User: Which surface of the target does this antibody Fv cover? The target is a DUF7683 domain-containing protein from Gammaproteobacteria.

Target sequence: MTHVIYAFDRSTEALIFEVPISAENIEQLRVIMKWNDAEDELYGYDLDFQQLAQLETLTGKYFYDPQYDYQLASYGN

Starting design: VH: EVQLQESGPSLVKPSQTLSLTCSVTGDSLSDIYWSWIRKFPGNKLEYMGYIVYSGTTSYHPSLKSRISITRDTSKNQHYLQLSSVTTEDTATYYCANGHPPYWGEGTLVTVSA VL: DIVLTQSPATLSVTPGDSVSLSCRASQSVDYYLHWYQQKSHESPRLLIKYASILESGIPSRFSGSGSGTDFTLSINSVETEDFGMYFCQQILSPDRTFGGGTKLEIK

The predicted pose of the binder on its target:
């Protein structure tokens, strides 16, 4: 199971970039997302500001910009 | 761990194009935003704009007609071009990754006849 | 443009003092405000992101507070390494305006 943060332009809805989340960070990701069940991890989620700020700390990457919309996606492969 | 270094001419004549290169070294180059900031005499900072790896740019509105930021990911470099410069463009120019925590050392560019 | 006004312009203190630096925005920037430190002959470094979140690796004597238009950077028990320039930056709008800075200097 792989998790990725997607950034979309608000006006055009175009994908601007993505930020993969390393598998070693899954436990902290579960805390940030407040996931309680394994099924929670299978969905896509819109991310709010507090989650995005915590995800910057978790990934060590500086990606947040208020002009974009962000989603957390999950996929197998 | 990430290091940024600006390079280019230190003197540019009015009406010419200012061209600078930012070279990035370090273990990780996965930063999303590749940006330029300048510091005017008197300690005024101005965020000039950024480019992301996909080529999408965002520029300061007052510079939009004169600025171009481009990137060569194979060289780990990004570039600033500022056209039609005047003496008011005299500043120390910094490249940066992020919005940002990582700044280069800065390079003074003087615009003078 | 969103204008950020920092005060005081200069703050002279003795190591061990606690200080507060002000940043005021001309219109609300919610919590989209960063604080930077720039020591002499160094590049700026990020201290506080999003008004109140301490950047990784920054000493806990630094803290940020405020939202909207009024923001404060606080330093508990200033150390000799803390002297230098401090800038705020708003990141709500594309111009990402910086304040004019506050110089923290030894008394």

Expert: It covers a strand from Ile16 to Val19, a helical face bearing Phe49 and Glu56, and an aromatic-rich loop from Lys61 to Tyr68. Numbering is sequential along each chain, without an antibody scheme. Every structure and binding outcome here is a computational prediction, not a measurement.

User: How would a variant with heavy-chain Y33S and light-chain E55D fare against the start?

Expert: It is predicted to do worse. Heavy-chain Tyr33, in CDR-H1, rests against the target's Phe17, Tyr62, Phe63 and Tyr68 and hydrogen-bonds to the Phe63 backbone. Serine only grazes Tyr62. Light-chain Asp55, in CDR-L2, keeps glutamate's hydrogen bond to Tyr62 but loses its packing. The missing ring is the likelier cause, though the substitutions are not separated.

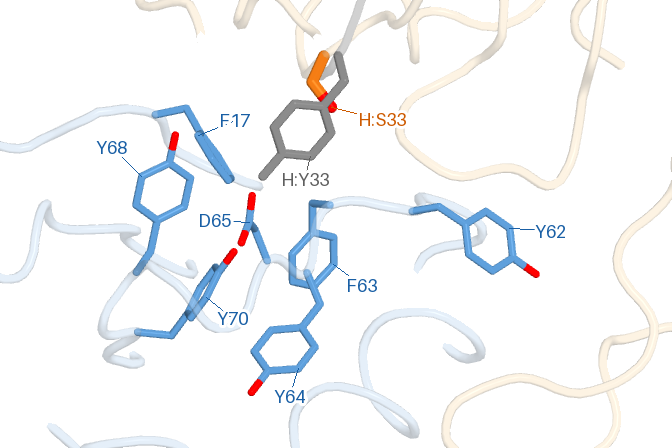
Heavy-chain Y33S, with the old side chain gray, the new one orange, and target residues including Phe17, Tyr62 and Phe63 blue. Only one of the repeated predictions is pictured each time, with dashes for its possible hydrogen bonds; only those that persist from model to model count as bonds in the text.

User: Is heavy-chain H99Y with light-chain Y32T positive, negative or null for affinity?

Expert: Positive, the prediction says, and this becomes the working design. In CDR-H3, histidine only brushes the target's Tyr64 and Asp65, whereas tyrosine lies against Tyr62 and hydrogen-bonds to Glu56. In CDR-L1, threonine gives up most of tyrosine's contact with target Phe49, Tyr64 and Pro66, including a hydrogen bond to Tyr64. The contacts point to heavy-chain Tyr99, but this pair alone cannot assign credit.

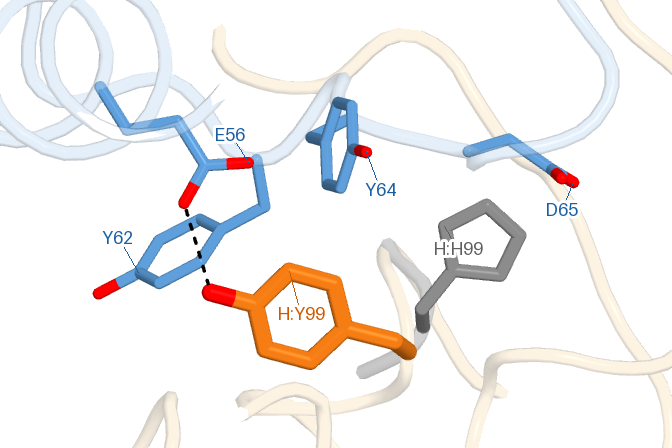
Heavy-chain H99Y with target Glu56, Tyr62, Tyr64 and Asp65.

User: Does the heavy-chain V52T variant bind more tightly than the working design?

Expert: No, predicted binding is essentially unchanged, so valine stays. This CDR-H2 residue leans on the target's Phe17. Threonine, similarly shaped but more polar, only skims Ile16 and Phe17, suggesting that the contact contributes little.

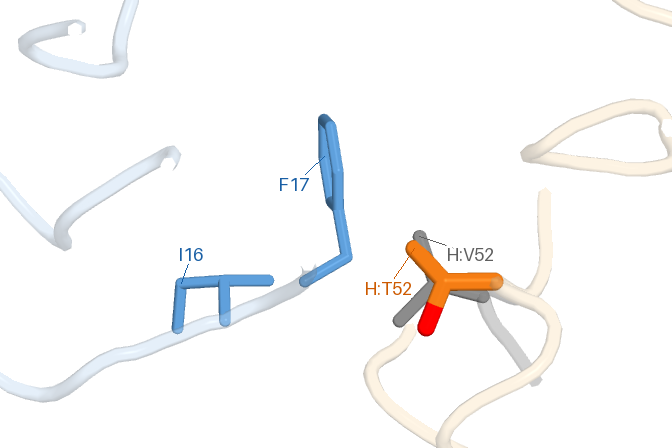
Heavy-chain V52T beside target Ile16 and Phe17.

User: Would heavy-chain L29M help or hurt the interaction?

Expert: Neither, according to the model, and it is not kept. Leucine in CDR-H1 hardly reaches the target's Lys61, and methionine makes no lasting contact, so this hydrophobic exchange has little at stake.

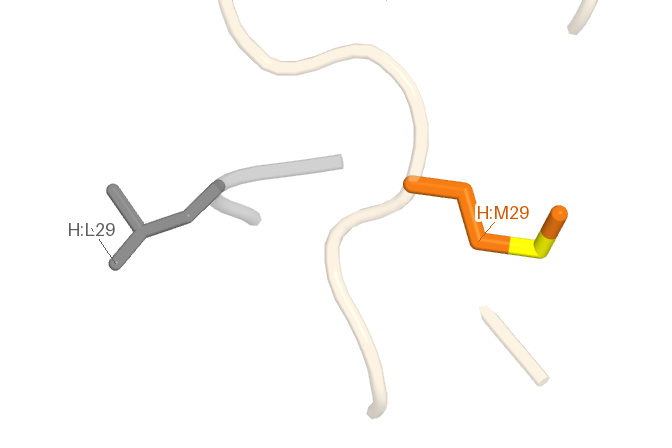
Heavy-chain L29M, with the old binder laid onto the new pose and no target residue close enough to draw.

User: With heavy-chain G98S, would you call the binder stronger or weaker?

Expert: Stronger, as predicted, and Ser98 joins the working design. Glycine in CDR-H3 has only slight contact with the target's Tyr62. Serine nestles against that residue and hydrogen-bonds to its backbone, plausibly anchoring the loop with little added bulk.

Other heavy-chain contacts shift too. Ile32 reaches target Lys61, Tyr50 loses its hydrogen bond to Gln67, and Tyr33 leaves Phe17 and moves its hydrogen bond from the backbone of Phe63 to that of Tyr64.

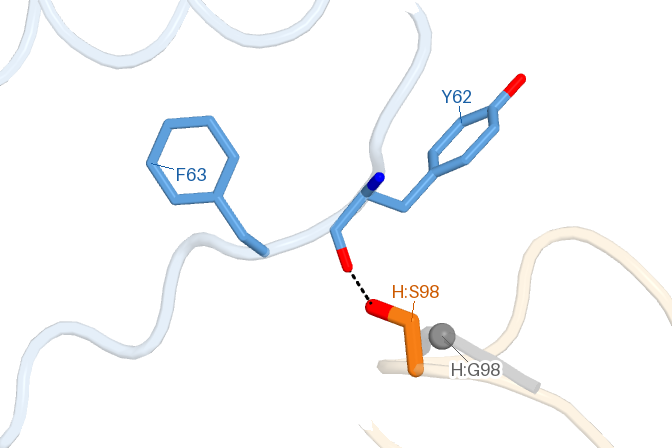
Heavy-chain G98S with target Tyr62 and Phe63.

User: Does the light-chain I91N variant gain or lose affinity?

Expert: It loses predicted affinity. Isoleucine in CDR-L3 sits against the target's Pro66, and asparagine scarcely meets it. A polar amide is probably a poor partner for proline's nonpolar ring.

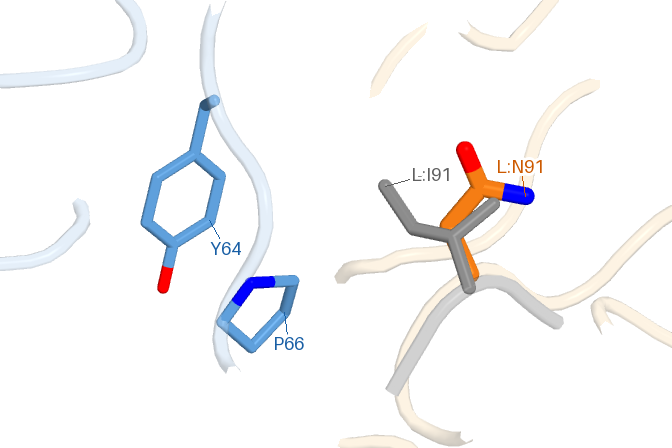
Light-chain I91N near target Tyr64 and Pro66.

User: How would light-chain I91L with light-chain P94I compare with the working design?

Expert: Likely worse, by prediction. Leucine is as hydrophobic as isoleucine, yet it loosens the contact with the target's Pro66. Further along CDR-L3, Pro94 has no stable contact, and isoleucine there merely brushes Gln67. Light-chain Thr32 also leaves Pro66, and the framework's light-chain Lys49 loses its salt bridge to target Glu56. Either substitution could be responsible.

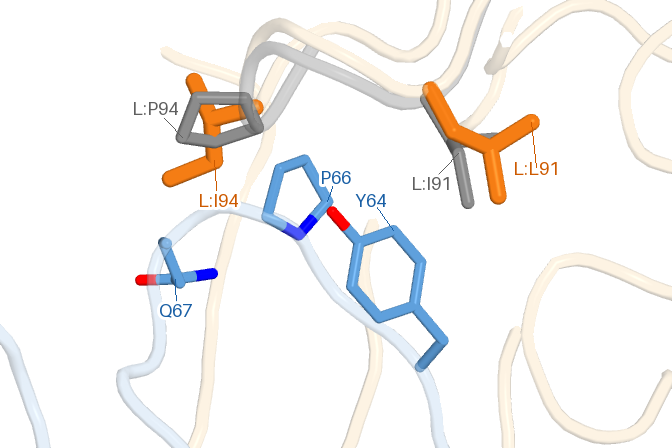
Light-chain I91L and P94I with target Tyr64, Pro66 and Gln67.

User: How would you rate heavy-chain Y99H, which restores the starting residue?

Expert: Negative for predicted affinity. Histidine gives up the hydrogen bond to the target's Glu56 and the packing against Tyr62, returning to faint contact with Tyr64 and Asp65. Heavy-chain Tyr102 also loses touch with Tyr62. This single substitution shows that Tyr99 matters in its own right, probably because its longer, hydroxyl-tipped side chain engages both partners.

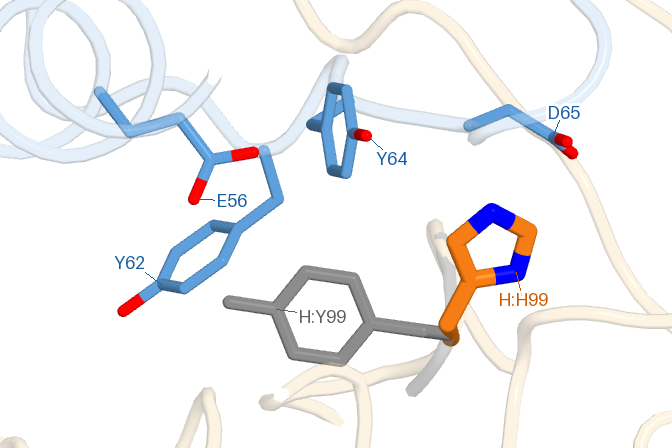
Heavy-chain Y99H among target Glu56, Tyr62, Tyr64 and Asp65.

User: Does light-chain P94Y give tighter binding?

Expert: No, the modelled binding is weaker. Where proline made no lasting contact, tyrosine lies against the target's Gln67 and hydrogen-bonds to it, while light-chain Thr32 slips off Pro66. The new contacts do not explain the decline. Proline restricts the backbone, so it may hold CDR-L3 in a useful shape.

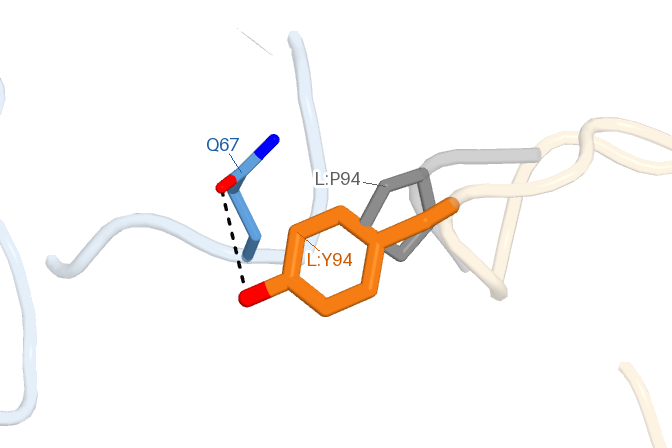
Light-chain P94Y beside target Gln67.

User: Would heavy-chain Y53S with heavy-chain P101A help or hurt?

Expert: Neither is expected, and the working design stands. Serine in CDR-H2 abandons tyrosine's contact with the target's Phe17 and its hydrogen bond to the Glu18 backbone. Alanine in CDR-H3 still rests on Tyr62 as proline did, and heavy-chain Tyr99 adds packing against Glu56. Tyr53 looks dispensable, unless the second substitution offsets its loss.

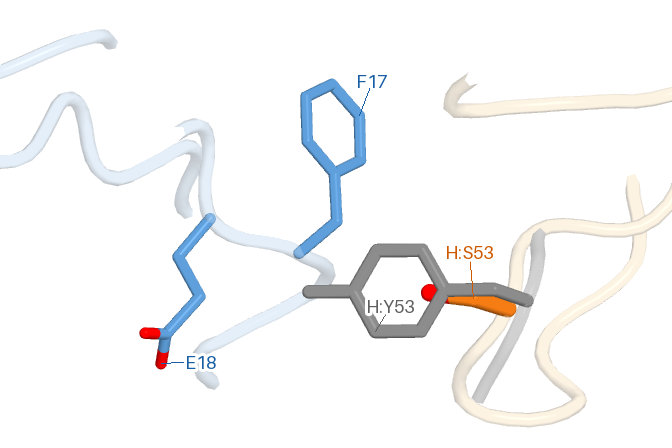
Heavy-chain Y53S with target Phe17 and Glu18.

User: Do heavy-chain I32L and light-chain R96K make a stronger or weaker binder?

Expert: Weaker, in the prediction. Leucine in CDR-H1 retains the target's Phe17, Val19 and Phe63 but loses Lys61. Lysine in CDR-L3 preserves arginine's salt bridge to Asp65. Heavy-chain Tyr33 shifts its hydrogen bond back to the Phe63 backbone, and light-chain Thr32 leaves Pro66. Exact shape may count beyond hydrophobicity and charge, but neither substitution can be singled out.

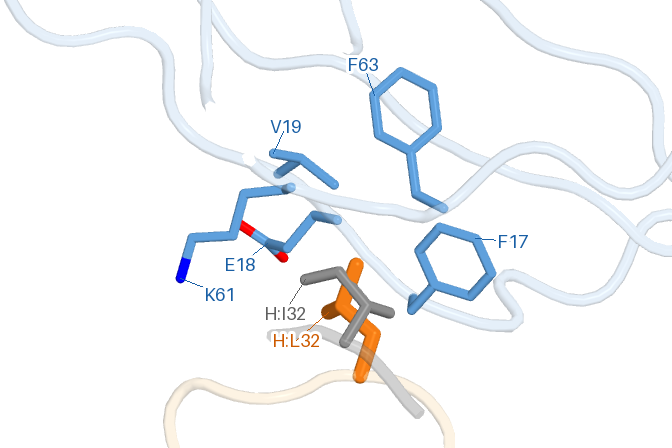
Heavy-chain I32L near target Phe17, Val19, Lys61 and Phe63.

User: Tell me whether light-chain I91V gains or loses affinity.

Expert: The computed affinity falls. Valine keeps isoleucine's branching but is a carbon shorter and only just reaches the target's Pro66, which light-chain Thr32 also loses. Taken with asparagine and leucine, this suggests that the position needs isoleucine's particular length and shape.

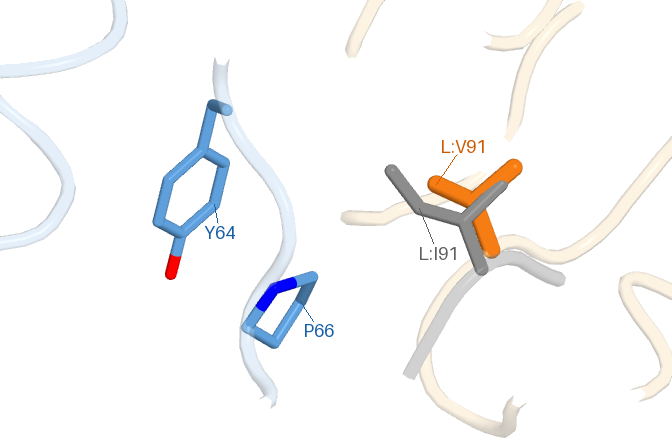
Light-chain I91V near target Tyr64 and Pro66.

User: How would the binder fare with heavy-chain Y53S and heavy-chain Y99I?

Expert: Far worse than the working design, the model indicates. Ser53 keeps only a trace of contact with the target's Phe17. Ile99 cannot hydrogen-bond to Glu56 through its side chain and only skims Tyr62, Tyr64 and Asp65. Since Y53S was tolerated alongside P101A, position 99 is the main suspect, where hydrophobic bulk seems no substitute for tyrosine.

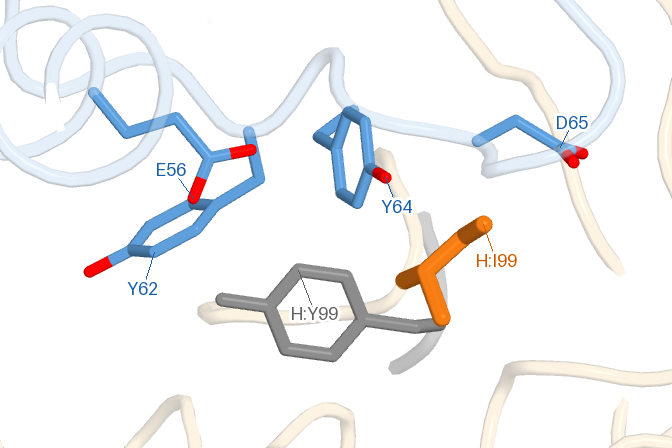
Heavy-chain Y99I with target Glu56, Tyr62, Tyr64 and Asp65.

User: Is heavy-chain Y99R with light-chain L92Y positive, negative or null?

Expert: Most likely negative for predicted affinity. Arginine forms a salt bridge with the target's Asp65 and a hydrogen bond to the Tyr64 backbone, but forfeits Glu56 and Tyr62. Heavy-chain Ser98 loses its hydrogen bond as well. In CDR-L3, tyrosine makes much less contact with Pro66 than leucine did. The new charge pair apparently cannot repay these combined losses.

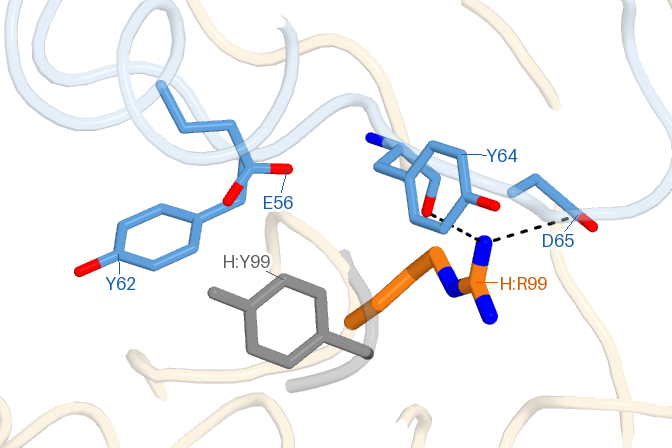
Heavy-chain Y99R with target Glu56, Tyr62, Tyr64 and Asp65.

User: Does a variant with heavy-chain Y99G and light-chain I91G bind more tightly?

Expert: No, it is predicted to bind far more weakly. Gly99 loses the target's Glu56 and Tyr62, Gly91 hardly meets Pro66, and heavy-chain Ser98 no longer bonds to the Tyr62 backbone. Removing both side chains probably leaves gaps and loosens both CDR3 loops, though each one's share is unknown.

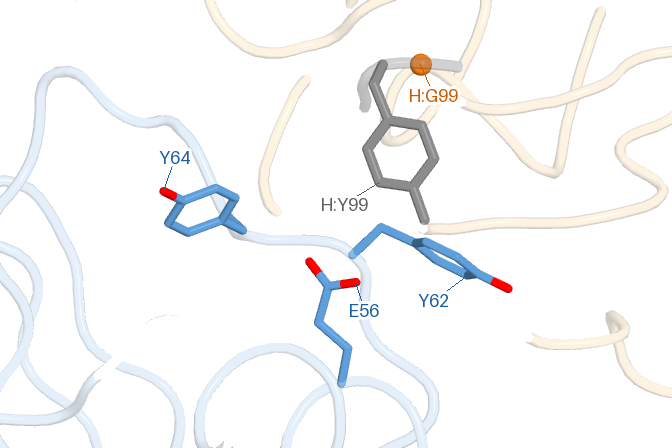
Heavy-chain Y99G with target Glu56, Tyr62 and Tyr64.

User: Would returning to tyrosine with light-chain T32Y help or hurt?

Expert: Neither, really, as modelled, so threonine stays. Threonine contacts the target's Pro66, while tyrosine also covers Phe49 and Tyr64 and hydrogen-bonds to the latter. Heavy-chain Tyr33 meanwhile loses its bond to the Tyr64 backbone. The extra contacts bring no net benefit, which supports H99Y as the source of the earlier pair's gain.

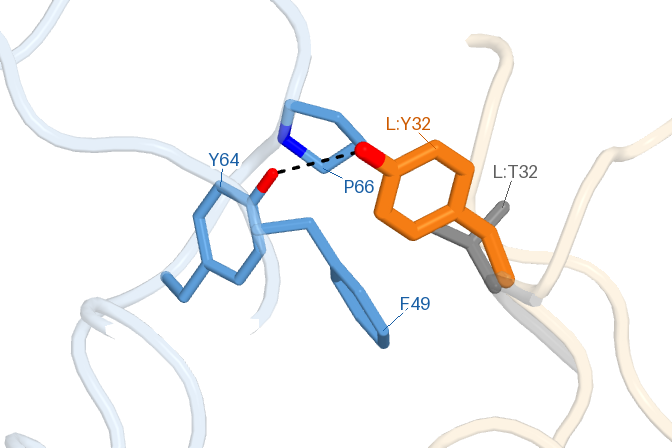
Light-chain T32Y with target Phe49, Tyr64 and Pro66.

User: Would heavy-chain S98L with light-chain K49N be stronger or weaker?

Expert: Weaker is the prediction. Leucine loses serine's packing and backbone hydrogen bond at the target's Tyr62, only brushing Phe63 and Tyr64. Asparagine, shorter than lysine and uncharged, drops the salt bridge to Glu56. Heavy-chain Ile32 and Tyr102 also lose target Val19 and Tyr62, respectively. Both substitutions remove a polar anchor, so either or both may be at fault.

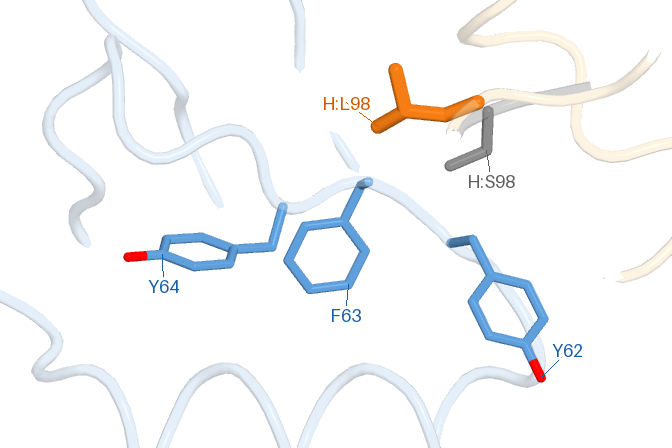
Heavy-chain S98L near target Tyr62, Phe63 and Tyr64.

User: Which design is best overall?

Expert: The working design, carrying heavy-chain G98S and H99Y and light-chain Y32T. It is predicted to bind far better than the start, with a confidently modelled interface.

Final design: VH: EVQLQESGPSLVKPSQTLSLTCSVTGDSLSDIYWSWIRKFPGNKLEYMGYIVYSGTTSYHPSLKSRISITRDTSKNQHYLQLSSVTTEDTATYYCANSYPPYWGEGTLVTVSA VL: DIVLTQSPATLSVTPGDSVSLSCRASQSVDYTLHWYQQKSHESPRLLIKYASILESGIPSRFSGSGSGTDFTLSINSVETEDFGMYFCQQILSPDRTFGGGTKLEIK

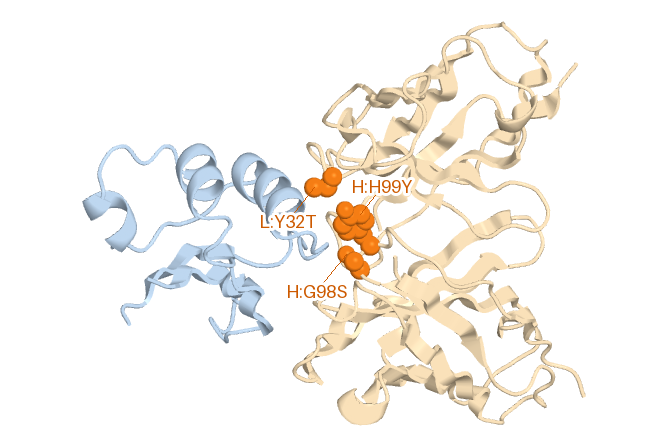
The final complex, with the target pale blue, the binder pale orange, and side chains that differ from the start as orange spheres.

User: What does this target want from a binder?

Expert: The predictions favor a close fit around the target's Tyr62 and Glu56. Heavy-chain position 98 does best with a small serine that bonds to the Tyr62 backbone, and position 99 with a tyrosine that spans both residues. Against target Pro66, they favor isoleucine at light-chain 91, with proline retained at light-chain 94.

Evidence from paired substitutions is less certain. It supports heavy-chain Ile32 and Tyr33 against the hydrophobic patch around target Phe63. In the light chain, it supports Glu55 at target Tyr62, Leu92 at Pro66, Lys49 opposite Glu56 and Arg96 opposite Asp65. Heavy-chain 29 and 52 and light-chain 32 tolerate the alternatives tried, as do heavy-chain 53 and 101 when changed together.

The predictions argue against replacing heavy-chain Tyr99, altering light-chain Ile91 even conservatively, or trading a possibly loop-shaping proline in CDR-L3 for extra contacts.